Student: The target is a DUF427 domain-containing protein: MSAQDTEPRITTQAVSETVSVSADTRLIANTRRAVLLNERGYRPKLYVPRGDVAAGALIESDTRTHCPYKGDARYFHVVAGDRTYTDAAWSYDEPLADVATIAGLIAFDHPAIRVDQQR

The starting design is a 79-residue minibinder: MIVKTFEIEVDGKKYEIEMFITEGDYGPIAKFNISNKKTFKKIAKYLKKNGLKYLRLDKNGIKKFFKLLKKKYKFKEIS

The predicted pose of the binder on its target:
């Protein structure tokens, strides 16, 4: 077995297509600079630059998680319109070196939030 | 996925909470939203003071969420 013959646990890929994040009809983020993260055993996740997230959309959460392959994630509640969606976003501000490409980028996951990638 | 809607009265005004319940590896997992940012912050502070600070709720967290909100607020399911 060698590293060249084994798919890595995590890969990242720059995405030039438009990625939009919305709740109902309210846009939360829109970017052409997303990063697609693939992790073995998990659904792909799109990470967006923080500057492409609507101003005021992120509220700091107390939730923290640790991934042995990505590092420490901090979480945000997401504000869209009048609603606040709990723990709907996270960021790895100091990720492990193998995933440095997602440093400071924002990923979203909430049943009421859509992440769309146009092709 | 199960979606439940609740009404909560805070400081004489009524707000909506939507709770989204999915099945996780170790039982139900829930997230929610609240129809007002300031009311969200007030409720979150109360929950944190009473031992519920992670708002991604497992089975025990869901029970505690209902218990704490019913204790302090007029809180009822509307769907």
């Amino acid at each position: 077995m060698s590293a060249q013959d084994t798919e890595p646990r995590i890969t990242t890929q720059a995405v030039s297509e438009t990625v939009s994040v919305s709740a109902d009809t309210r846009l939360i983020a829109n970017t052409r600079r997303a990063v697609l993260l693939n992790e073995r055993g998990y659904r792909p996740k799109l990470y967006v630059p923080r500057g492409d997230v609507a101003a005021g959309a992120l509220i700091e959460s107390d939730t923290r998680t640790h991934c042995p392959y990505k590092g420490d994630a901090r979480y945000f509640h997401v504000v869209a319109g009048d609603r606040t969606y709990t723990d709907a976003a996270w960021s790895y501000d100091e990720p492990l070196a193998d995933v440095a490409t997602i440093a400071g980028l924002i990923a979203f996951d909430h049943p009421a939030i859509r992440v769309d990638q146009q092709r | 996925m199960i979606v439940k809607t609740f009404e909560i009265e805070v400081d004489g005004k009524k707000y909506e909470i939507e709770m989204f319940i999915t099945e996780g590896d170790y039982g139900p997992i829930a997230k929610f939203n609240i129809s007002n940012k300031k009311t969200f912050k007030k409720i979150a502070k109360y929950l944190k003071k009473n031992g519920l600070k992670y708002l991604r709720l497992d089975k025990n967290g869901i029970k505690k969420f209902f218990k704490l909100l019913k204790k302090k607020y007029k809180f009822k399911e509307i769907s």

How does it sit on the target?

Tutor: The binder's third strand pairs backbone to backbone with target Thr84 and Thr86. Its second strand meets target Arg83 and the His110–Ala112 loop, while its first helix lies against target His77 and Val79. However plausible, the structures and binding effects here are all computed rather than measured.

Student: What does F32D do in the first round?

Tutor: Predicted affinity falls sharply. Binder Phe32, on the third strand, pairs with and rests against target Thr86. With aspartate, the binder cannot be placed reliably, perhaps because a short, charged side chain supports that strand poorly.

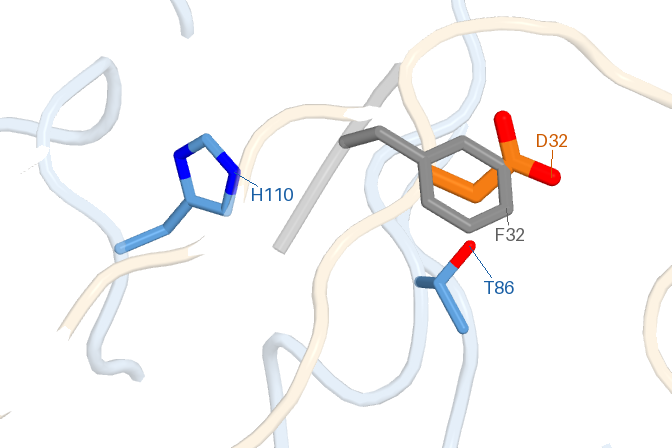
F32D beside target Thr86 and His110, with the old side chain gray, the new one orange and target residues blue. Only one of the repeated predictions is pictured each time, with dashes for its possible hydrogen bonds; the text follows the consensus of the predictions, so the two can differ.

Student: What about K31M with F40Y?

Tutor: Predicted binding is greatly reduced. Binder Lys31 hydrogen-bonds to the backbone of target Asp87 and Asp109, which methionine's side chain cannot do. Binder Phe40, on the helix, covers target His77, Thr84 and Thr86. The variant has no dependable modelled arrangement, and either change could be responsible.

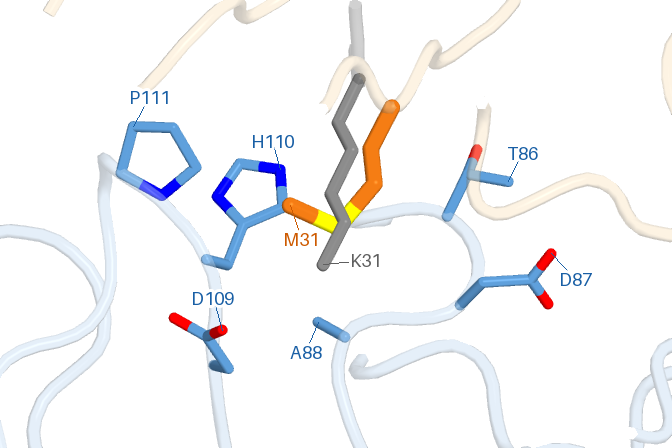
K31M with target Asp87, Asp109 and His110.

Student: And F20I with S35Y?

Tutor: That pair is expected to hurt. Binder Phe20, on the second strand, lies against target His110, Pro111 and Ala112, while binder Ser35, in a loop, only grazes the target. The variant's placement is uncertain, so the cause stays open.

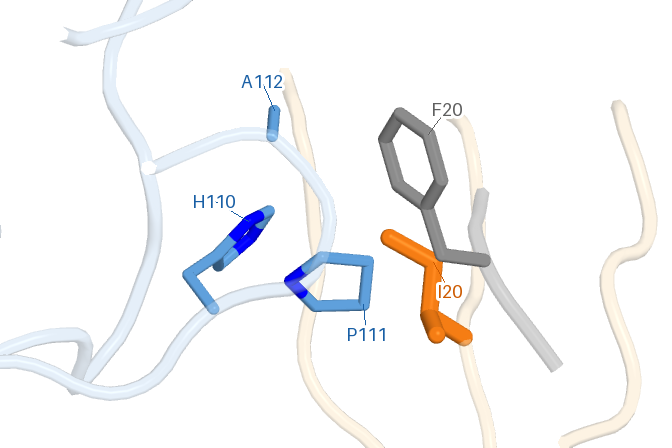
F20I with target His110, Pro111 and Ala112.

Student: How do K37V and Y54N fare together?

Tutor: Predicted affinity rises greatly, making this the best design so far. On the helix, binder Val37 keeps the lysine's contact with target Val79 but drops target Ile59. In a loop, binder Asn54 hydrogen-bonds to target Thr63, where tyrosine had packed. A compact nonpolar group may suit the valine and an amide the threonine, but their contributions cannot be separated.

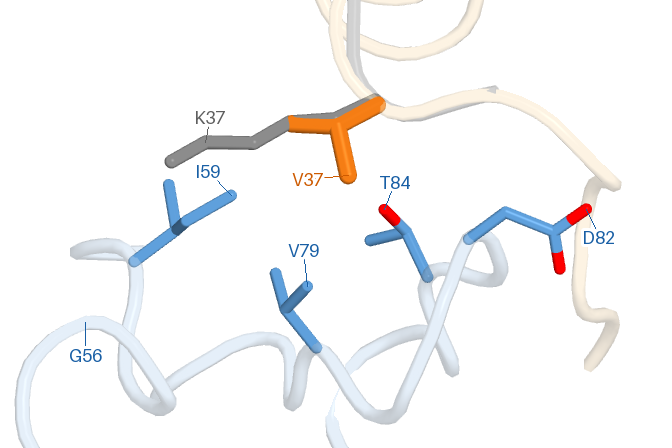
K37V with target Ile59, Val79 and Asp82.

Student: Carrying both forward, what do E18Q and K48R do?

Tutor: Predicted affinity decreases. Binder Lys48, on the helix, forms a salt bridge with target Asp62, which arginine hardly contacts. Binder position 18 only brushes target Arg83 with either residue, so the lost bridge is the likelier cause.

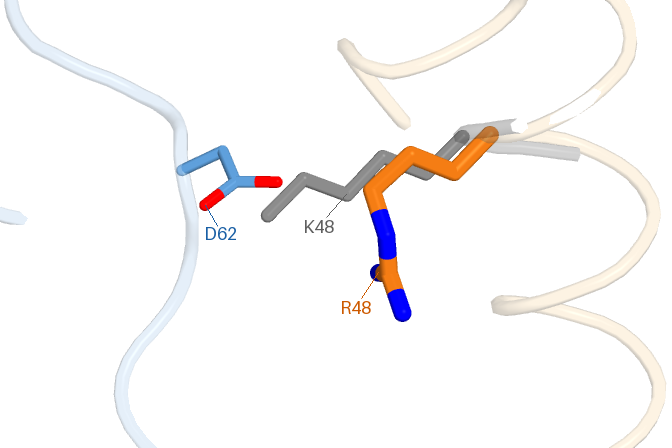
K48R with target Asp62.

Student: What if F20I comes with R56H?

Tutor: This is predicted to be very damaging. Binder Ile20 retains target Pro111 and Ala112 but loses His110, and binder Met1 leaves target Pro111. Binder loop position 56 keeps its backbone hydrogen bond to target Asp87 and adds packing there. The missing aromatic ring may matter, though neither change is isolated.

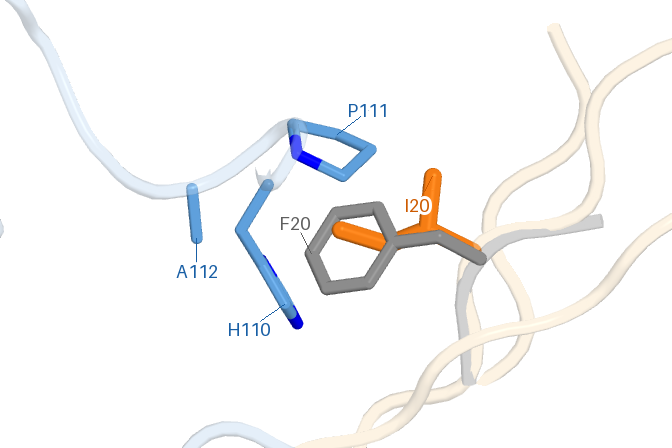
F20I against target His110, Pro111 and Ala112.

Student: And the round with F32Y and I34V?

Tutor: Predicted binding is reduced. Both positions still pair with the target strand, but binder residue 32 loses a backbone hydrogen bond to target His110. The binder loop spanning Lys53 to Arg56 also loses contacts with target Asp62, His77 and Asp87, suggesting a shift in seating.

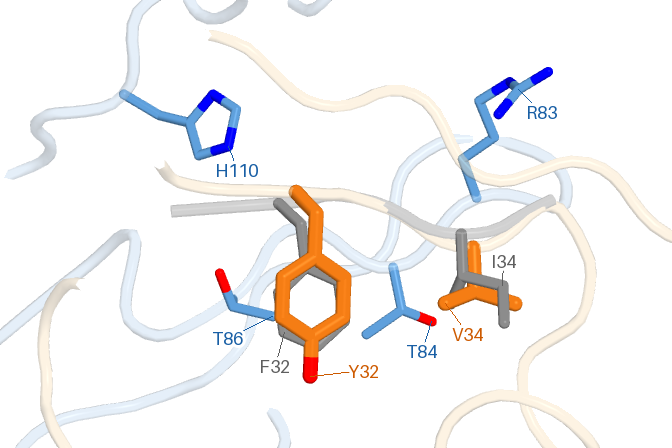
F32Y and I34V with target Thr84, Thr86 and His110.

Student: What does L55K do alone?

Tutor: Predicted affinity falls steeply. Binder Leu55 nestles against target His77 and Thr86, whereas lysine merely skims the surface, and its loop neighbours lose contacts too. This spot seems to prefer nonpolar packing to a flexible, charged chain.

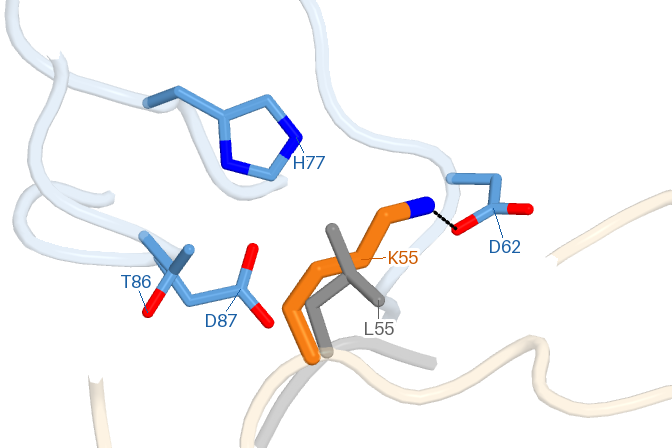
L55K with target His77, Thr86 and Asp87.

Student: How about N33E with F75I?

Tutor: Predicted binding is improved, and both are kept. On the third strand, binder Glu33 replaces asparagine's hydrogen bond to target Arg83 with a salt bridge and adds a hydrogen bond to target Tyr85. Binder Asn36 and Val37 gain contacts with target Asp82, although binder Glu16 loses its bridge to target Arg83. Binder position 75, on the fourth strand, has no lasting target contact either way, but an indirect effect is possible.

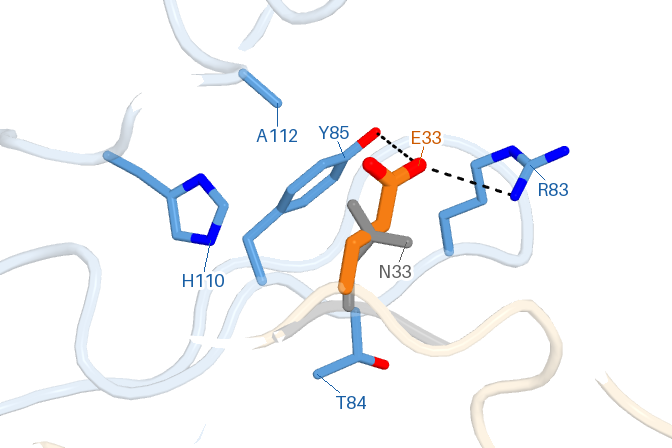
N33E with target Arg83 and Tyr85.

Student: What happens with F40H?

Tutor: It is expected to hurt badly. The variant has no trustworthy placement. Histidine is smaller and more polar, and probably cannot reproduce phenylalanine's fit over target His77, Thr84 and Thr86.

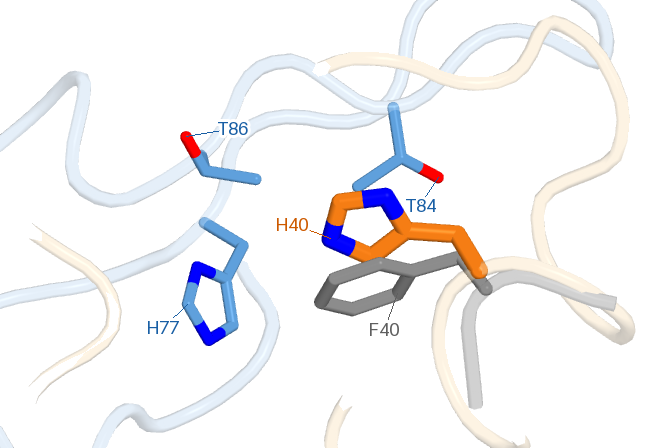
F40H laid onto the earlier design's pose, with target His77, Thr84 and Thr86.

Student: And F40W?

Tutor: Predicted affinity decreases sharply. Of those target partners, tryptophan retains only Thr86, and binder Leu55 loses its hold on target Thr86 and Asp87. The larger ring may be too bulky for this patch.

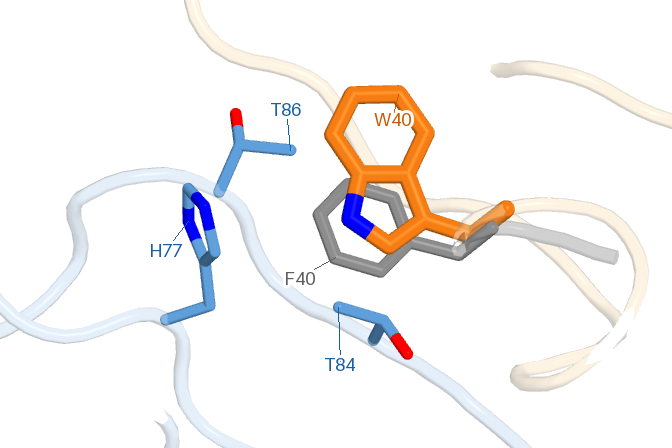
F40W with target His77, Thr84 and Thr86.

Student: What does E33S do?

Tutor: Predicted affinity increases, so serine joins the best design so far. Binder Ser33 trades the salt bridge for hydrogen bonds to target Arg83 and still touches target Tyr85. Binder Glu16 and Glu18 now both bridge to that arginine. A small, neutral residue may give them access, outweighing some lost contacts with target Asp82 and Thr86.

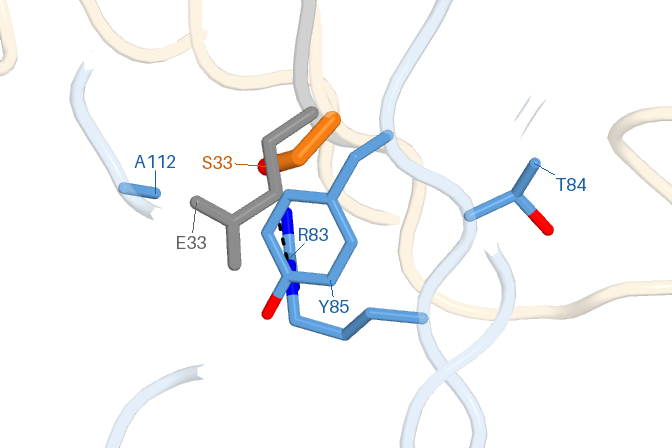
E33S with target Arg83 and Tyr85.

Student: How does F32Y fare by itself?

Tutor: Predicted binding is much reduced. Pairing with target Thr86 survives, but the backbone hydrogen bond to target His110 disappears again. Despite gains elsewhere, binder Lys31 loses a salt bridge with target Asp109, and binder Arg56 stops packing against target Tyr75 and Asp87. Accommodating the added hydroxyl may displace this part of the binder.

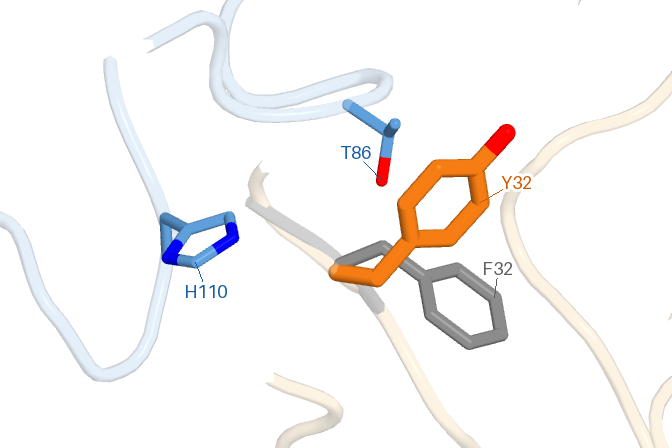
F32Y with target Thr86 and His110.

Student: What about I34F?

Tutor: It is expected to help, and it is carried forward. Binder Phe34 keeps the backbone pairing with target Thr84 and adds packing against target Thr86. The ring apparently reaches surface that isoleucine does not.

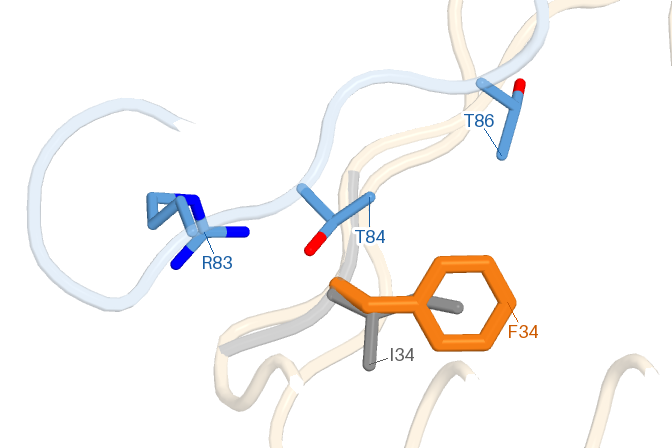
I34F with target Arg83, Thr84 and Thr86.

Student: And S33D?

Tutor: Predicted affinity falls a long way. Binder Asp33 gains a salt bridge with target Arg83, but binder Glu16 and Glu18 both lose theirs. As with glutamate here, the acids seem to compete for one positive charge.

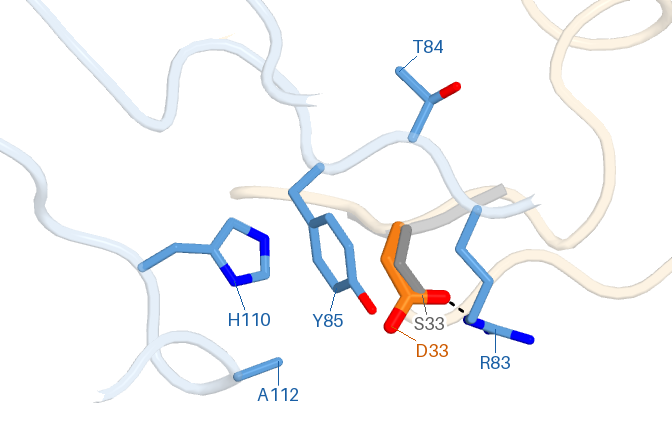
S33D with target Arg83 and Tyr85.

Student: What comes of F40D?

Tutor: That change is predicted to be severely damaging. Aspartate touches target Thr84 but gives up His77 and Thr86, and binder Asn36 and Val37 lose their backbone bonds to target Asp82. A small acid seems unable to replace the ring's broad nonpolar face.

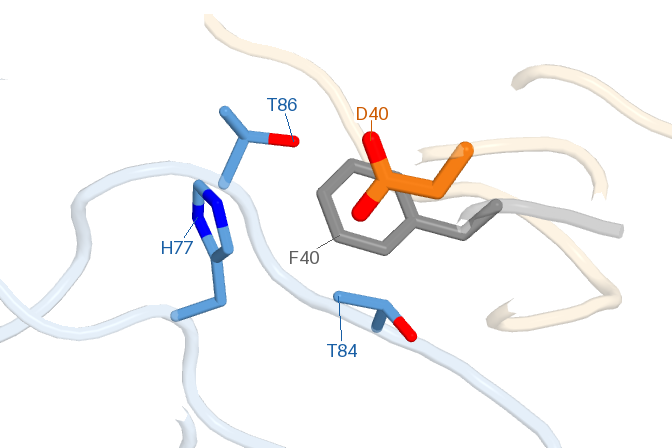
F40D with target His77, Thr84 and Thr86.

Student: How about E18N?

Tutor: Predicted binding is essentially unchanged, and binder Glu18 stays. Asparagine loses the salt bridge and scarcely reaches target Arg83. That bridge appears dispensable, perhaps because binder Glu16 and Ser33 still engage the arginine.

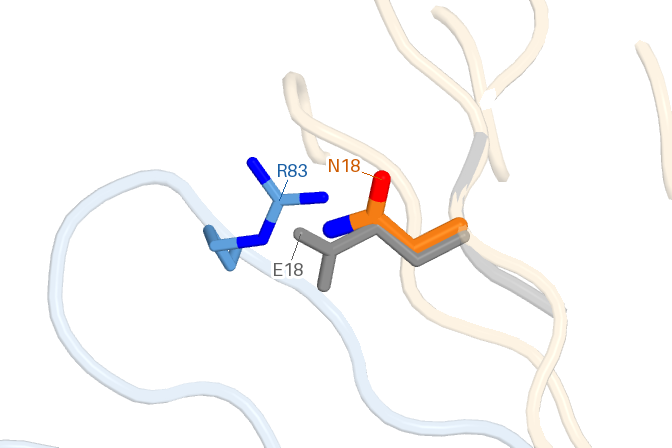
E18N with target Arg83.

Student: And F32I?

Tutor: Predicted affinity decreases. Isoleucine preserves the backbone hydrogen bonds to target Thr86 and His110, so the contacts do not explain the drop.

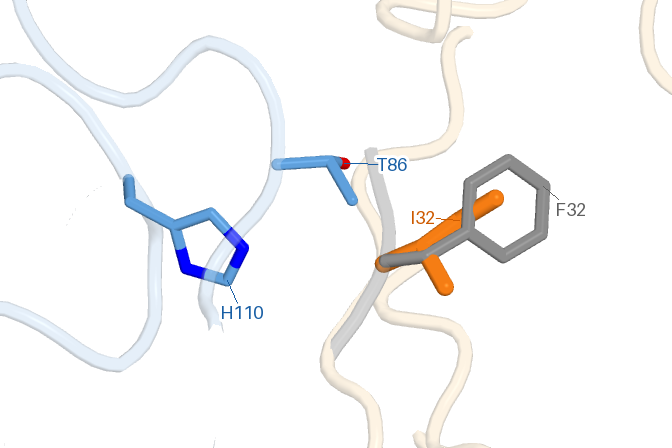
F32I with target Thr86 and His110.

Student: Which design is best overall?

Tutor: The one carrying N33S, I34F, K37V, Y54N and F75I relative to the start. Its interface is confidently modelled and its predicted binding is greatly improved: MIVKTFEIEVDGKKYEIEMFITEGDYGPIAKFSFSNVKTFKKIAKYLKKNGLKNLRLDKNGIKKFFKLLKKKYKIKEIS

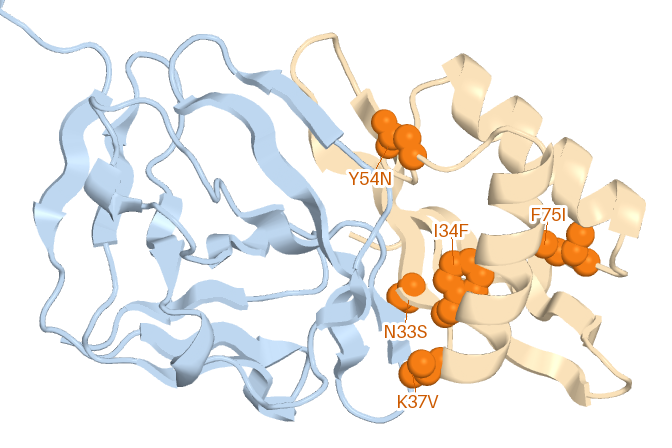
The whole final complex, with the target pale blue, the binder pale orange and side chains that differ from the start as orange spheres.

Student: So what does this target want from a binder?

Tutor: The predictions favor a strand paired with target Thr84 and Thr86, with phenylalanine at binder positions 32 and 34 and nonpolar packing from binder Phe40 and Leu55. At target Arg83, they favor a small, neutral hydrogen-bonding residue at binder position 33, with an acid such as binder Glu16 nearby.

Less certainly, since the evidence comes from paired changes, they favor the binder's aromatic Phe20, positive Lys31 and Lys48, compact Val37 and polar Asn54.

On the binder, they disfavor acids in place of Ser33, lysine at 55, aspartate, tyrosine or isoleucine at 32, and histidine, tryptophan or aspartate at 40. At both 32 and 40, even another aromatic ring is predicted to be a poor substitute for phenylalanine.